The starting design is an antibody Fv that has no reliably predicted position on its target, an ABM domain-containing protein. All structures and binding changes here are computed, not measured in the lab.

Target: MKIHLTVILKSKLDNIELFSSKLKDLVAQSTKELACLQYDLHQDKEDSSIFIFHETWKDKAGLDNHNQQTYIKEFFAAAKTLLEVEPIVYSTSRVE

Starting design: VH: QVQLVQSGAEVKKPGASVKVSCKASGYIFINYYMNWVRQAPRQGLEWMGMIDAADGGTRYAQKFKDRVTMTRDTSTSTVYMELSSLRSEDTAVYYCARQYAFPFWPSIFYWGQGTLVTVSS VL: DIVMTQTPLSLSVTPGQPASISCRSSESLLNIVGDSDLYWYLHKPGQPPQLLIYLASNRESGVPDRFSGSGSGTDFTLKISRVEAEDVGVYYCMQSLQNLVTFGGGTKVEIK

Co-folded model of the target and the binder:
Amino acid sequence: MKIHLTVILKSKLDNIELFSSKLKDLVAQSTKELACLQYDLHQDKEDSSIFIFHETWKDKAGLDNHNQQTYIKEFFAAAKTLLEVEPIVYSTSRVE
Amino acid sequence: QVQLVQSGAEVKKPGASVKVSCKASGYIFINYYMNWVRQAPRQGLEWMGMIDAADGGTRYAQKFKDRVTMTRDTSTSTVYMELSSLRSEDTAVYYCARQYAFPFWPSIFYWGQGTLVTVSS
Amino acid sequence: DIVMTQTPLSLSVTPGQPASISCRSSESLLNIVGDSDLYWYLHKPGQPPQLLIYLASNRESGVPDRFSGSGSGTDFTLKISRVEAEDVGVYYCMQSLQNLVTFGGGTKVEIK
Repeated sequence: MKIHLTVILKSKLDNIELFSSKLKDLVAQSTKELACLQYDLHQDKEDSSIFIFHETWKDKAGLDNHNQQTYIKEFFAAAKTLLEVEPIVYSTSRVE
Repeated sequence: QVQLVQSGAEVKKPGASVKVSCKASGYIFINYYMNWVRQAPRQGLEWMGMIDAADGGTRYAQKFKDRVTMTRDTSTSTVYMELSSLRSEDTAVYYCARQYAFPFWPSIFYWGQGTLVTVSS
Repeated sequence: DIVMTQTPLSLSVTPGQPASISCRSSESLLNIVGDSDLYWYLHKPGQPPQLLIYLASNRESGVPDRFSGSGSGTDFTLKISRVEAEDVGVYYCMQSLQNLVTFGGGTKVEIK
């Protein structure tokens, strides 16, 4: 069963451009995974420190493998000092 | 505003069981682990285990694995810790502590107020 | 399980003087991304534990800069450059590597 995630990330104000650059690298690597069906990165128009991912994964095994990738672990090691708060994760079902 | 509110103090006899609740509010409940940590009088902090709020998966400290059961109810955002076969040595303050459930994120605990459990005959 | 050994068991400190607390782990606390998964907490009577330091050396928001953490791998130190009356309590190191948490035995800090 497909997994749909919406992830909200809030950068510290001084780190917006660095964090954006790291998120773009994350997109480039995540979209190479066969289980990654969607990995769209958006930035809020009113608060540029807020970034939003819309992700779709083929199944739980694919998402679990993604979370074990070295580049994901490295991203979150870097992100822990760049973010204002912990990421907010919604696991959703399509309504329509 | 994050809050963890634990059930009130309890007095139990040896051999009984106790079930302590921890009600969470102010955050996305299923994004976090809930840990349980206790402190007996004049002793240090002792980790008992954790539960993943998302799927109910548990990990218990070896010392407690045969006596502790942790459960959660996502509809009420509440975690429960049950300790069976109580002994006087189980007299302690019991804390729930929230931890973000993401790989390699710092294991920063947000703590409940604590619940005193007294085991005496 | 990873064993955490704290020294000393207690400290009696004149106000304004430094204090140093050691924590040693039975195994390396380095994770695969190079962070040491080590935390320092202060536990005062009647209150939940308070986080001071995360990932060995990072000061938590709101914690005074007289607190500092150092070390890597298996050997860690918490320093208080000038002990104040509000610093009284029991200090614990904690590790959470492998999703299994252990605490050090605690170091009681008192004012003399």

Residues are numbered sequentially along each chain. Each variant is built on and compared with the reference, the best design so far.

## Heavy-chain W105M

Q: In which direction does W105M, in CDR-H3, push predicted binding?

A: Downward. Flexible methionine offers less surface than tryptophan's rings, but neither design docks reliably enough to show what is lost.

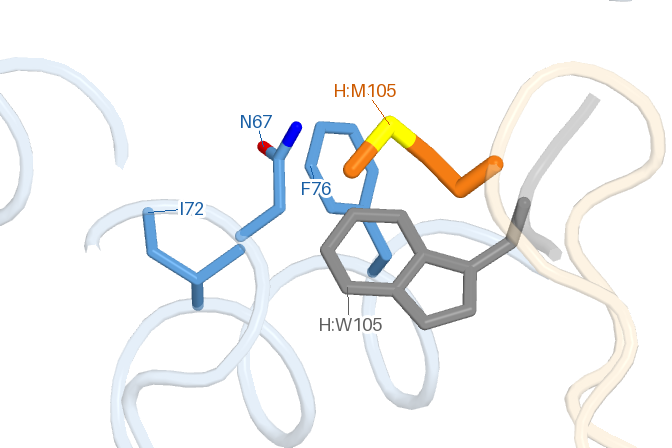
Heavy-chain W105M near target N67, I72 and F76, with the old binder overlaid on the new pose, the old side chain gray, the new orange and the target blue. In every panel, a dashed line is a polar contact in that particular model; the discussion ignores those that don't recur across predictions.

## Heavy-chain Y100L

Q: Would Y100L, in CDR-H3, be considered affinity-maturing?

A: No, it erodes predicted affinity. Leucine lacks tyrosine's ring and hydroxyl, though with both poses uncertain, no particular contact can be blamed.

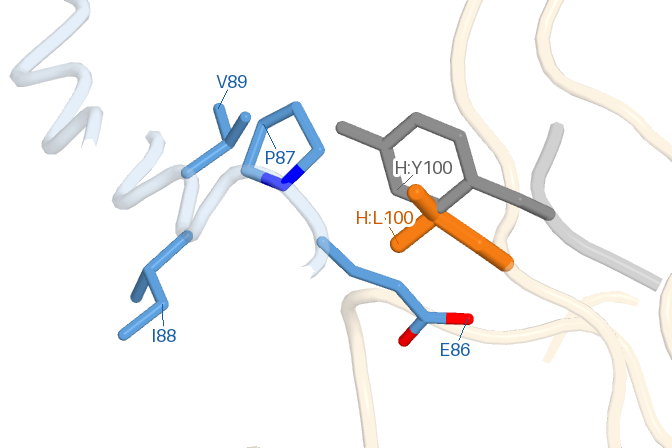
Heavy-chain Y100L with target E86, P87, I88 and V89.

## Heavy-chain N31F

Q: Might the CDR-H1 variant N31F bind more poorly?

A: Yes, poorer binding is expected. A small polar amide becomes a bulky hydrophobic ring. The antibody's placement is still unresolved, so the cause remains open.

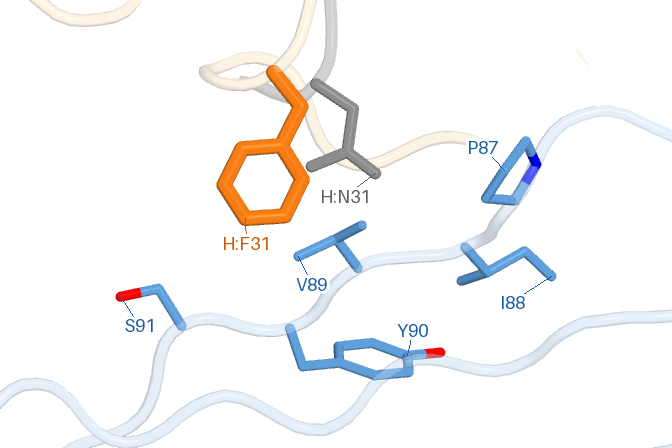
Heavy-chain N31F with target P87 through S91.

## Light-chain I32D

Q: Does the CDR-L1 variant I32D outperform the reference at binding?

A: Yes, by a wide predicted margin. The complex now has a well-defined pose, in which the aspartate forms a salt bridge with K73 on a target helix. Isoleucine cannot pair with a charge, so this bridge plausibly helps fix the antibody in place. I32D is carried forward.

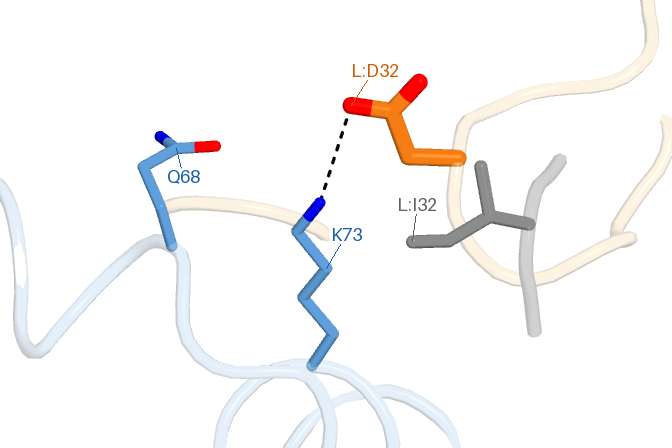
Light-chain I32D with target Q68 and K73.

## Heavy-chain F104W

Q: Which way does F104W, in CDR-H3, move predicted binding?

A: Nowhere much. Phenylalanine rests against target K73, and the larger tryptophan also reaches target F76. The added contact brings no clear benefit, and phenylalanine stays.

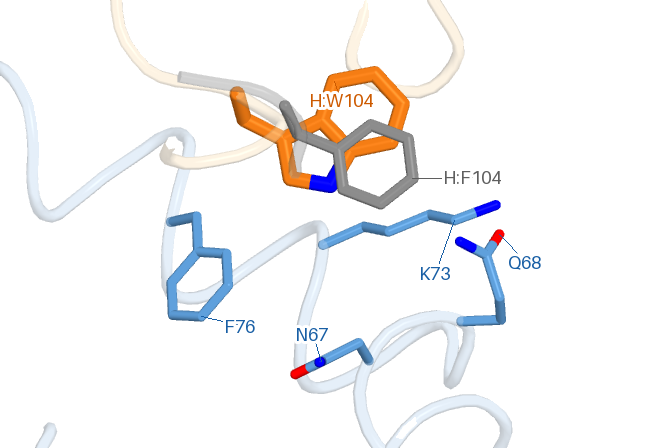
Heavy-chain F104W with target N67, Q68, K73 and F76.

## Heavy-chain F102Y

Q: Would F102Y, in CDR-H3, count as affinity-maturing?

A: No, predicted affinity stays about flat. With a hydroxyl added, the ring leaves target F76 for target V89, apparently an even trade between hydrophobic partners.

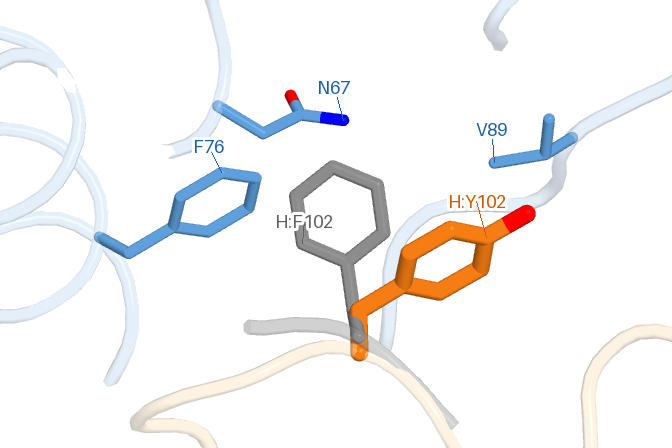
Heavy-chain F102Y with target N67, F76 and V89.

## Heavy-chain I30T

Q: Might the CDR-H1 variant I30T be expected to bind more poorly?

A: No; it is predicted to bind better. Neither residue touches the target consistently, so contacts do not explain the gain. Smaller, polar threonine may suit the loop's shape or its exposure to water. I30T joins the reference.

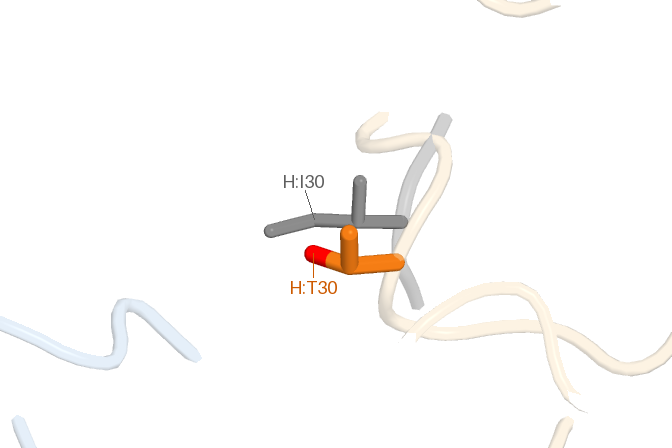
Heavy-chain I30T, with no target residue near enough to draw.

## Heavy-chain R98K

Q: Does R98K, at the base of CDR-H3, outperform the reference?

A: No, they are predicted to bind alike. Arginine and lysine each form a salt bridge with E86 in a target loop, suggesting that either positive group serves. Arginine stays.

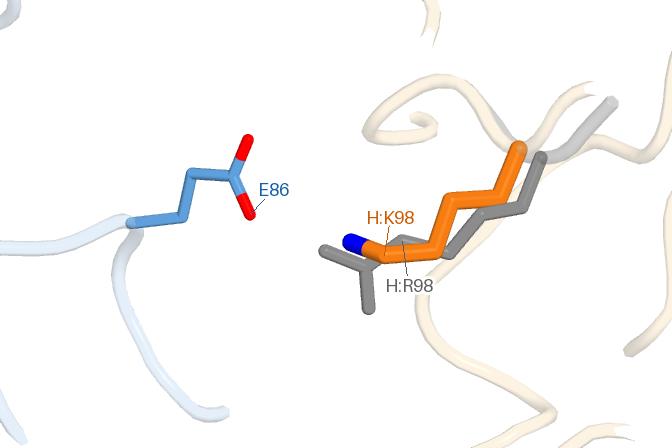
Heavy-chain R98K with target E86.

## Heavy-chain Y100S

Q: In which direction does Y100S push predicted binding?

A: It stays roughly put. Tyrosine lies against target E86 and P87 and hydrogen-bonds to the latter's backbone, whereas little serine only grazes E86.

Changes elsewhere may compensate. Heavy-chain F102 reaches target P87, heavy-chain W105 trades target A79 for V85, and target K80 gains a salt bridge with light-chain D35 while losing contact with light-chain Y54. The reference is unchanged.

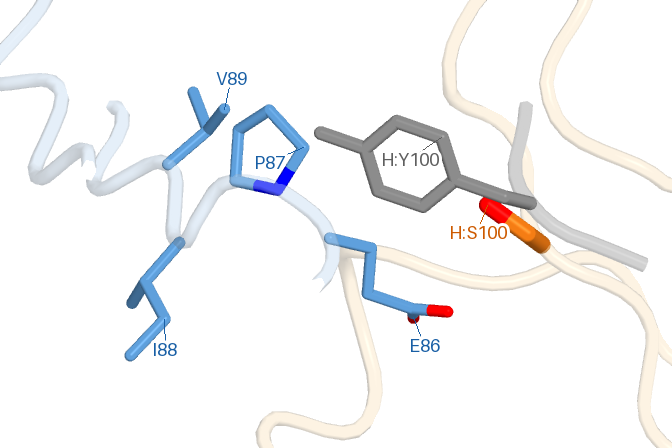
Heavy-chain Y100S with target E86, P87, I88 and V89.

## Heavy-chain R98E

Q: Would R98E be considered affinity-maturing?

A: No, it sharply erodes predicted affinity. The salt bridge to target E86 disappears, and the new glutamate, probably repelled by the like charge, finds no lasting target partner. Heavy-chain Y110 now touches and hydrogen-bonds to target E86, evidently without making up the loss.

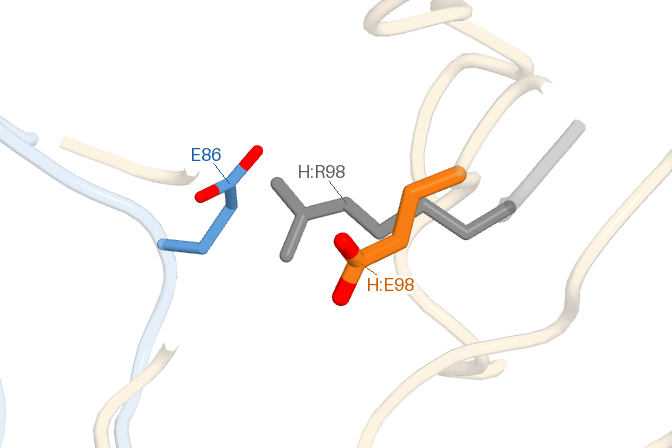
Heavy-chain R98E with target E86.

## Heavy-chain R98N

Q: Might the R98N variant bind more poorly?

A: Yes, poorer binding is expected. Short, neutral asparagine also gives up the bridge to target E86. Charge seems to order this series: keeping it is tolerated, removing it hurts, and reversing it hurts most.

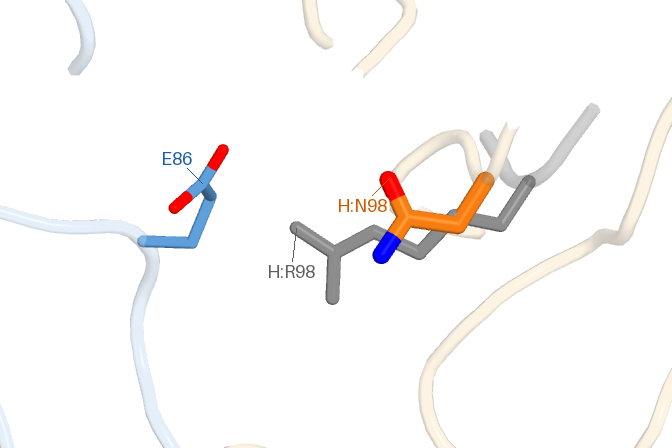
Heavy-chain R98N with target E86.

## Heavy-chain F102Y revisited

Q: With heavy-chain T30 now present, does F102Y outperform the reference?

A: No, predicted binding is again similar. This time both rings contact target F76. Target K80 gains a salt bridge with light-chain D35 and exchanges light-chain Y54 for L55 as a neighbor. The hydroxyl seems to add little and is not kept.

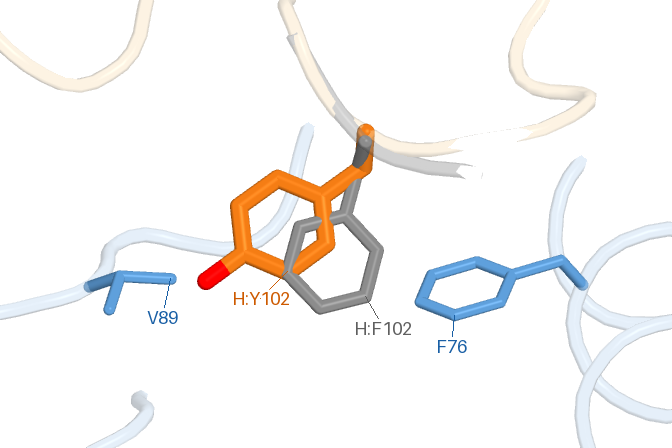
Heavy-chain F102Y with target F76 and V89.

## Light-chain D35E

Q: Which way does D35E, in CDR-L1, push predicted binding?

A: Neither way appreciably. Aspartate only brushes target A77 here, while the longer glutamate reaches target K80 to form a salt bridge. Light-chain Y54 loses its contact with that lysine, perhaps cancelling the gain. Aspartate stays.

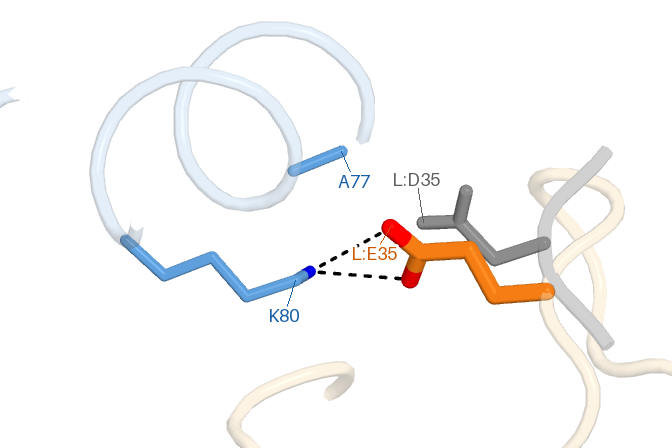
Light-chain D35E with target A77 and K80.

## Heavy-chain W105N

Q: Would W105N be an affinity-maturing substitution?

A: No, predicted affinity falls steeply. Tryptophan spreads across target A79, K80, L83, E86 and P87, and with asparagine the complex no longer has a dependable pose. A small polar amide probably cannot cover this broad, partly hydrophobic patch.

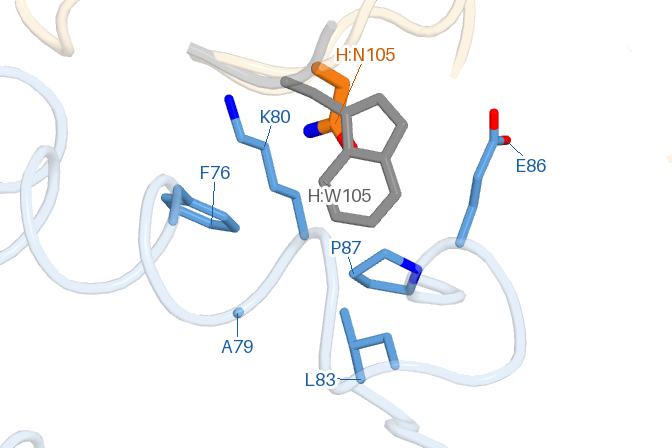
Heavy-chain W105N with target A79, K80, L83, E86 and P87.

## Heavy-chain Y32K

Q: Might the CDR-H1 variant Y32K bind more poorly?

A: Yes, far poorer binding is expected. Tyrosine hydrogen-bonds to target E86, and with lysine the whole pose becomes uncertain. A positive charge near glutamate sounds attractive, but this site may depend on a rigid ring holding its hydroxyl in position.

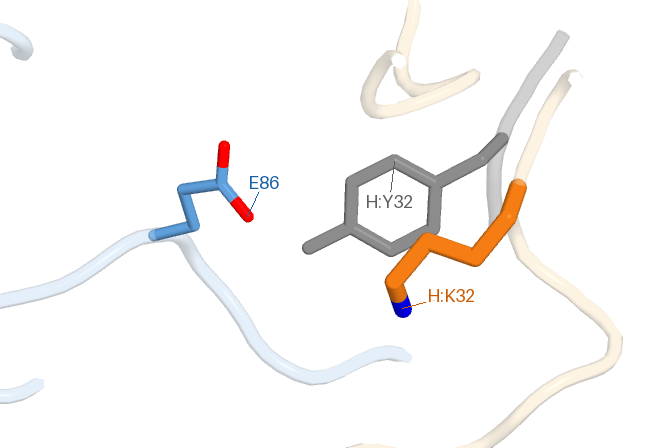
Heavy-chain Y32K with target E86.

## Light-chain V33Y

Q: Does the CDR-L1 variant V33Y outperform the reference at binding?

A: Yes, it is predicted to. Valine touches target K73, E74 and A77. Tyrosine exchanges target E74 for F76 and adds a backbone hydrogen bond with target K80, so its broad ring may fit the helix better.

The heavy chain adjusts too, which may contribute. Heavy-chain F104 moves from target K73 to K80 and P87, and heavy-chain W105 gains target V85, while heavy-chain I28 and F102 release target I88 and F76, respectively. V33Y is carried forward.

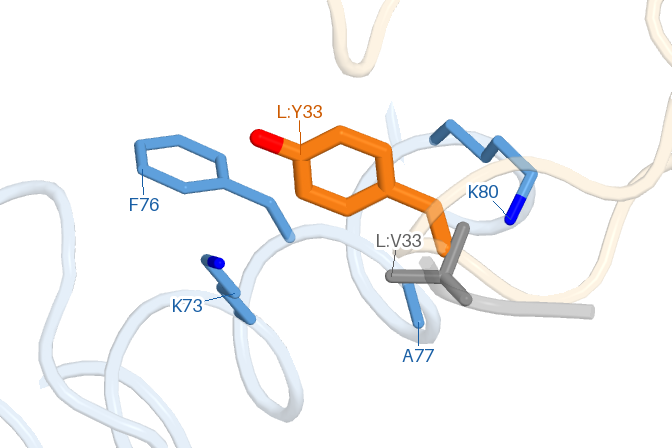
Light-chain V33Y with target K73, F76, A77 and K80, the old binder overlaid on the new pose.

## Heavy-chain W105Y

Q: In which direction does W105Y push predicted binding?

A: Steeply downward. Tryptophan contacts target K80, L83, V85 and E86, whereas tyrosine picks up target A79 but misses the hydrophobic L83 and V85. A single ring appears too small for this patch.

The antibody also shifts. Heavy-chain F102 moves from target V89 to F76, heavy-chain F104 leaves target K80 and P87 for K73, and heavy-chain I108 meets target K80.

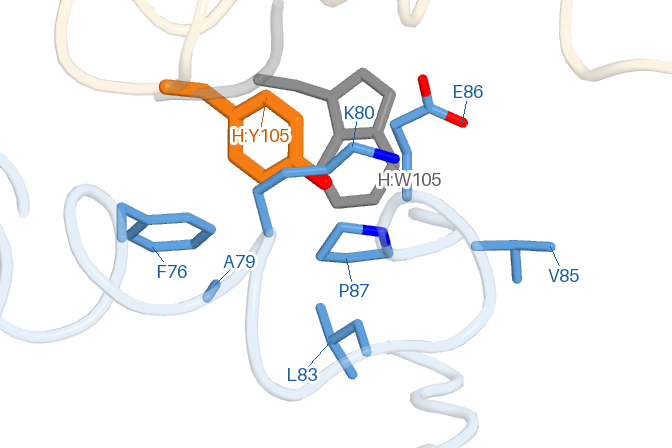
Heavy-chain W105Y with target A79, K80, L83, V85 and E86.

## Light-chain D35Q

Q: Would D35Q be considered affinity-maturing?

A: No, it greatly erodes predicted affinity. In the current reference, aspartate sits against target K80 and forms a salt bridge with it. Neutral glutamine instead hydrogen-bonds to the backbone of target A77. Heavy-chain Y32 also loses its hydrogen bond to target E86, and heavy-chain F104 leaves target K80 and P87.

New contacts from heavy-chain W105 and P106 do not appear to compensate. Since glutamate is tolerated in an earlier reference, the missing charge is a likely cause.

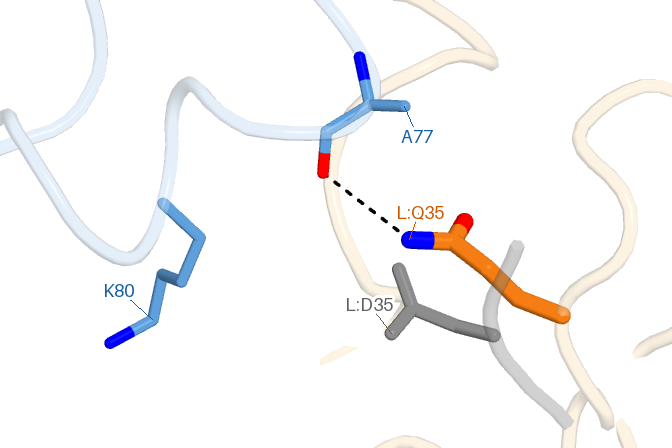
Light-chain D35Q with target A77 and K80.

## What the target wants

The best design combines light-chain I32D and V33Y with heavy-chain I30T. It has a confidently modelled interface and is predicted to bind far better than the start.

Final design: VH: QVQLVQSGAEVKKPGASVKVSCKASGYIFTNYYMNWVRQAPRQGLEWMGMIDAADGGTRYAQKFKDRVTMTRDTSTSTVYMELSSLRSEDTAVYYCARQYAFPFWPSIFYWGQGTLVTVSS VL: DIVMTQTPLSLSVTPGQPASISCRSSESLLNDYGDSDLYWYLHKPGQPPQLLIYLASNRESGVPDRFSGSGSGTDFTLKISRVEAEDVGVYYCMQSLQNLVTFGGGTKVEIK

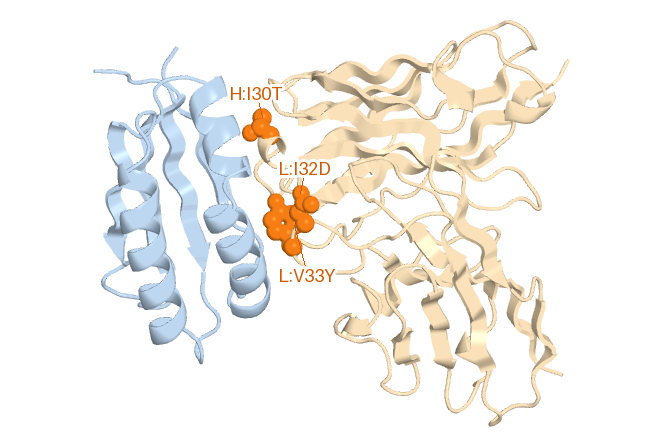
The final complex, with the target pale blue, the binder pale orange and side chains that differ from the start as orange spheres.

Along the target helix, the predictions favor acidic side chains at light-chain 32 and 35, facing target K73 and K80, with light-chain Y33 lying against target F76 and A77. At the adjoining loop, they favor a positive charge at heavy-chain 98 and tyrosine at heavy-chain 32, both engaging target E86, and tryptophan at heavy-chain 105 covering target L83 and V85.

Heavy-chain N31, which hydrogen-bonds to the backbone of target V89 in the final model, is preferred to phenylalanine, and heavy-chain T30 is favored without any steady contact. Heavy-chain 102 and 104 tolerate the aromatic exchanges tried. Heavy-chain 100 is less clear, since serine is tolerated in one background and leucine is disfavored in another.

The predictions argue against removing the charge at light-chain 35, removing or reversing it at heavy-chain 98, placing lysine at heavy-chain 32, and shrinking heavy-chain W105, even to another aromatic residue.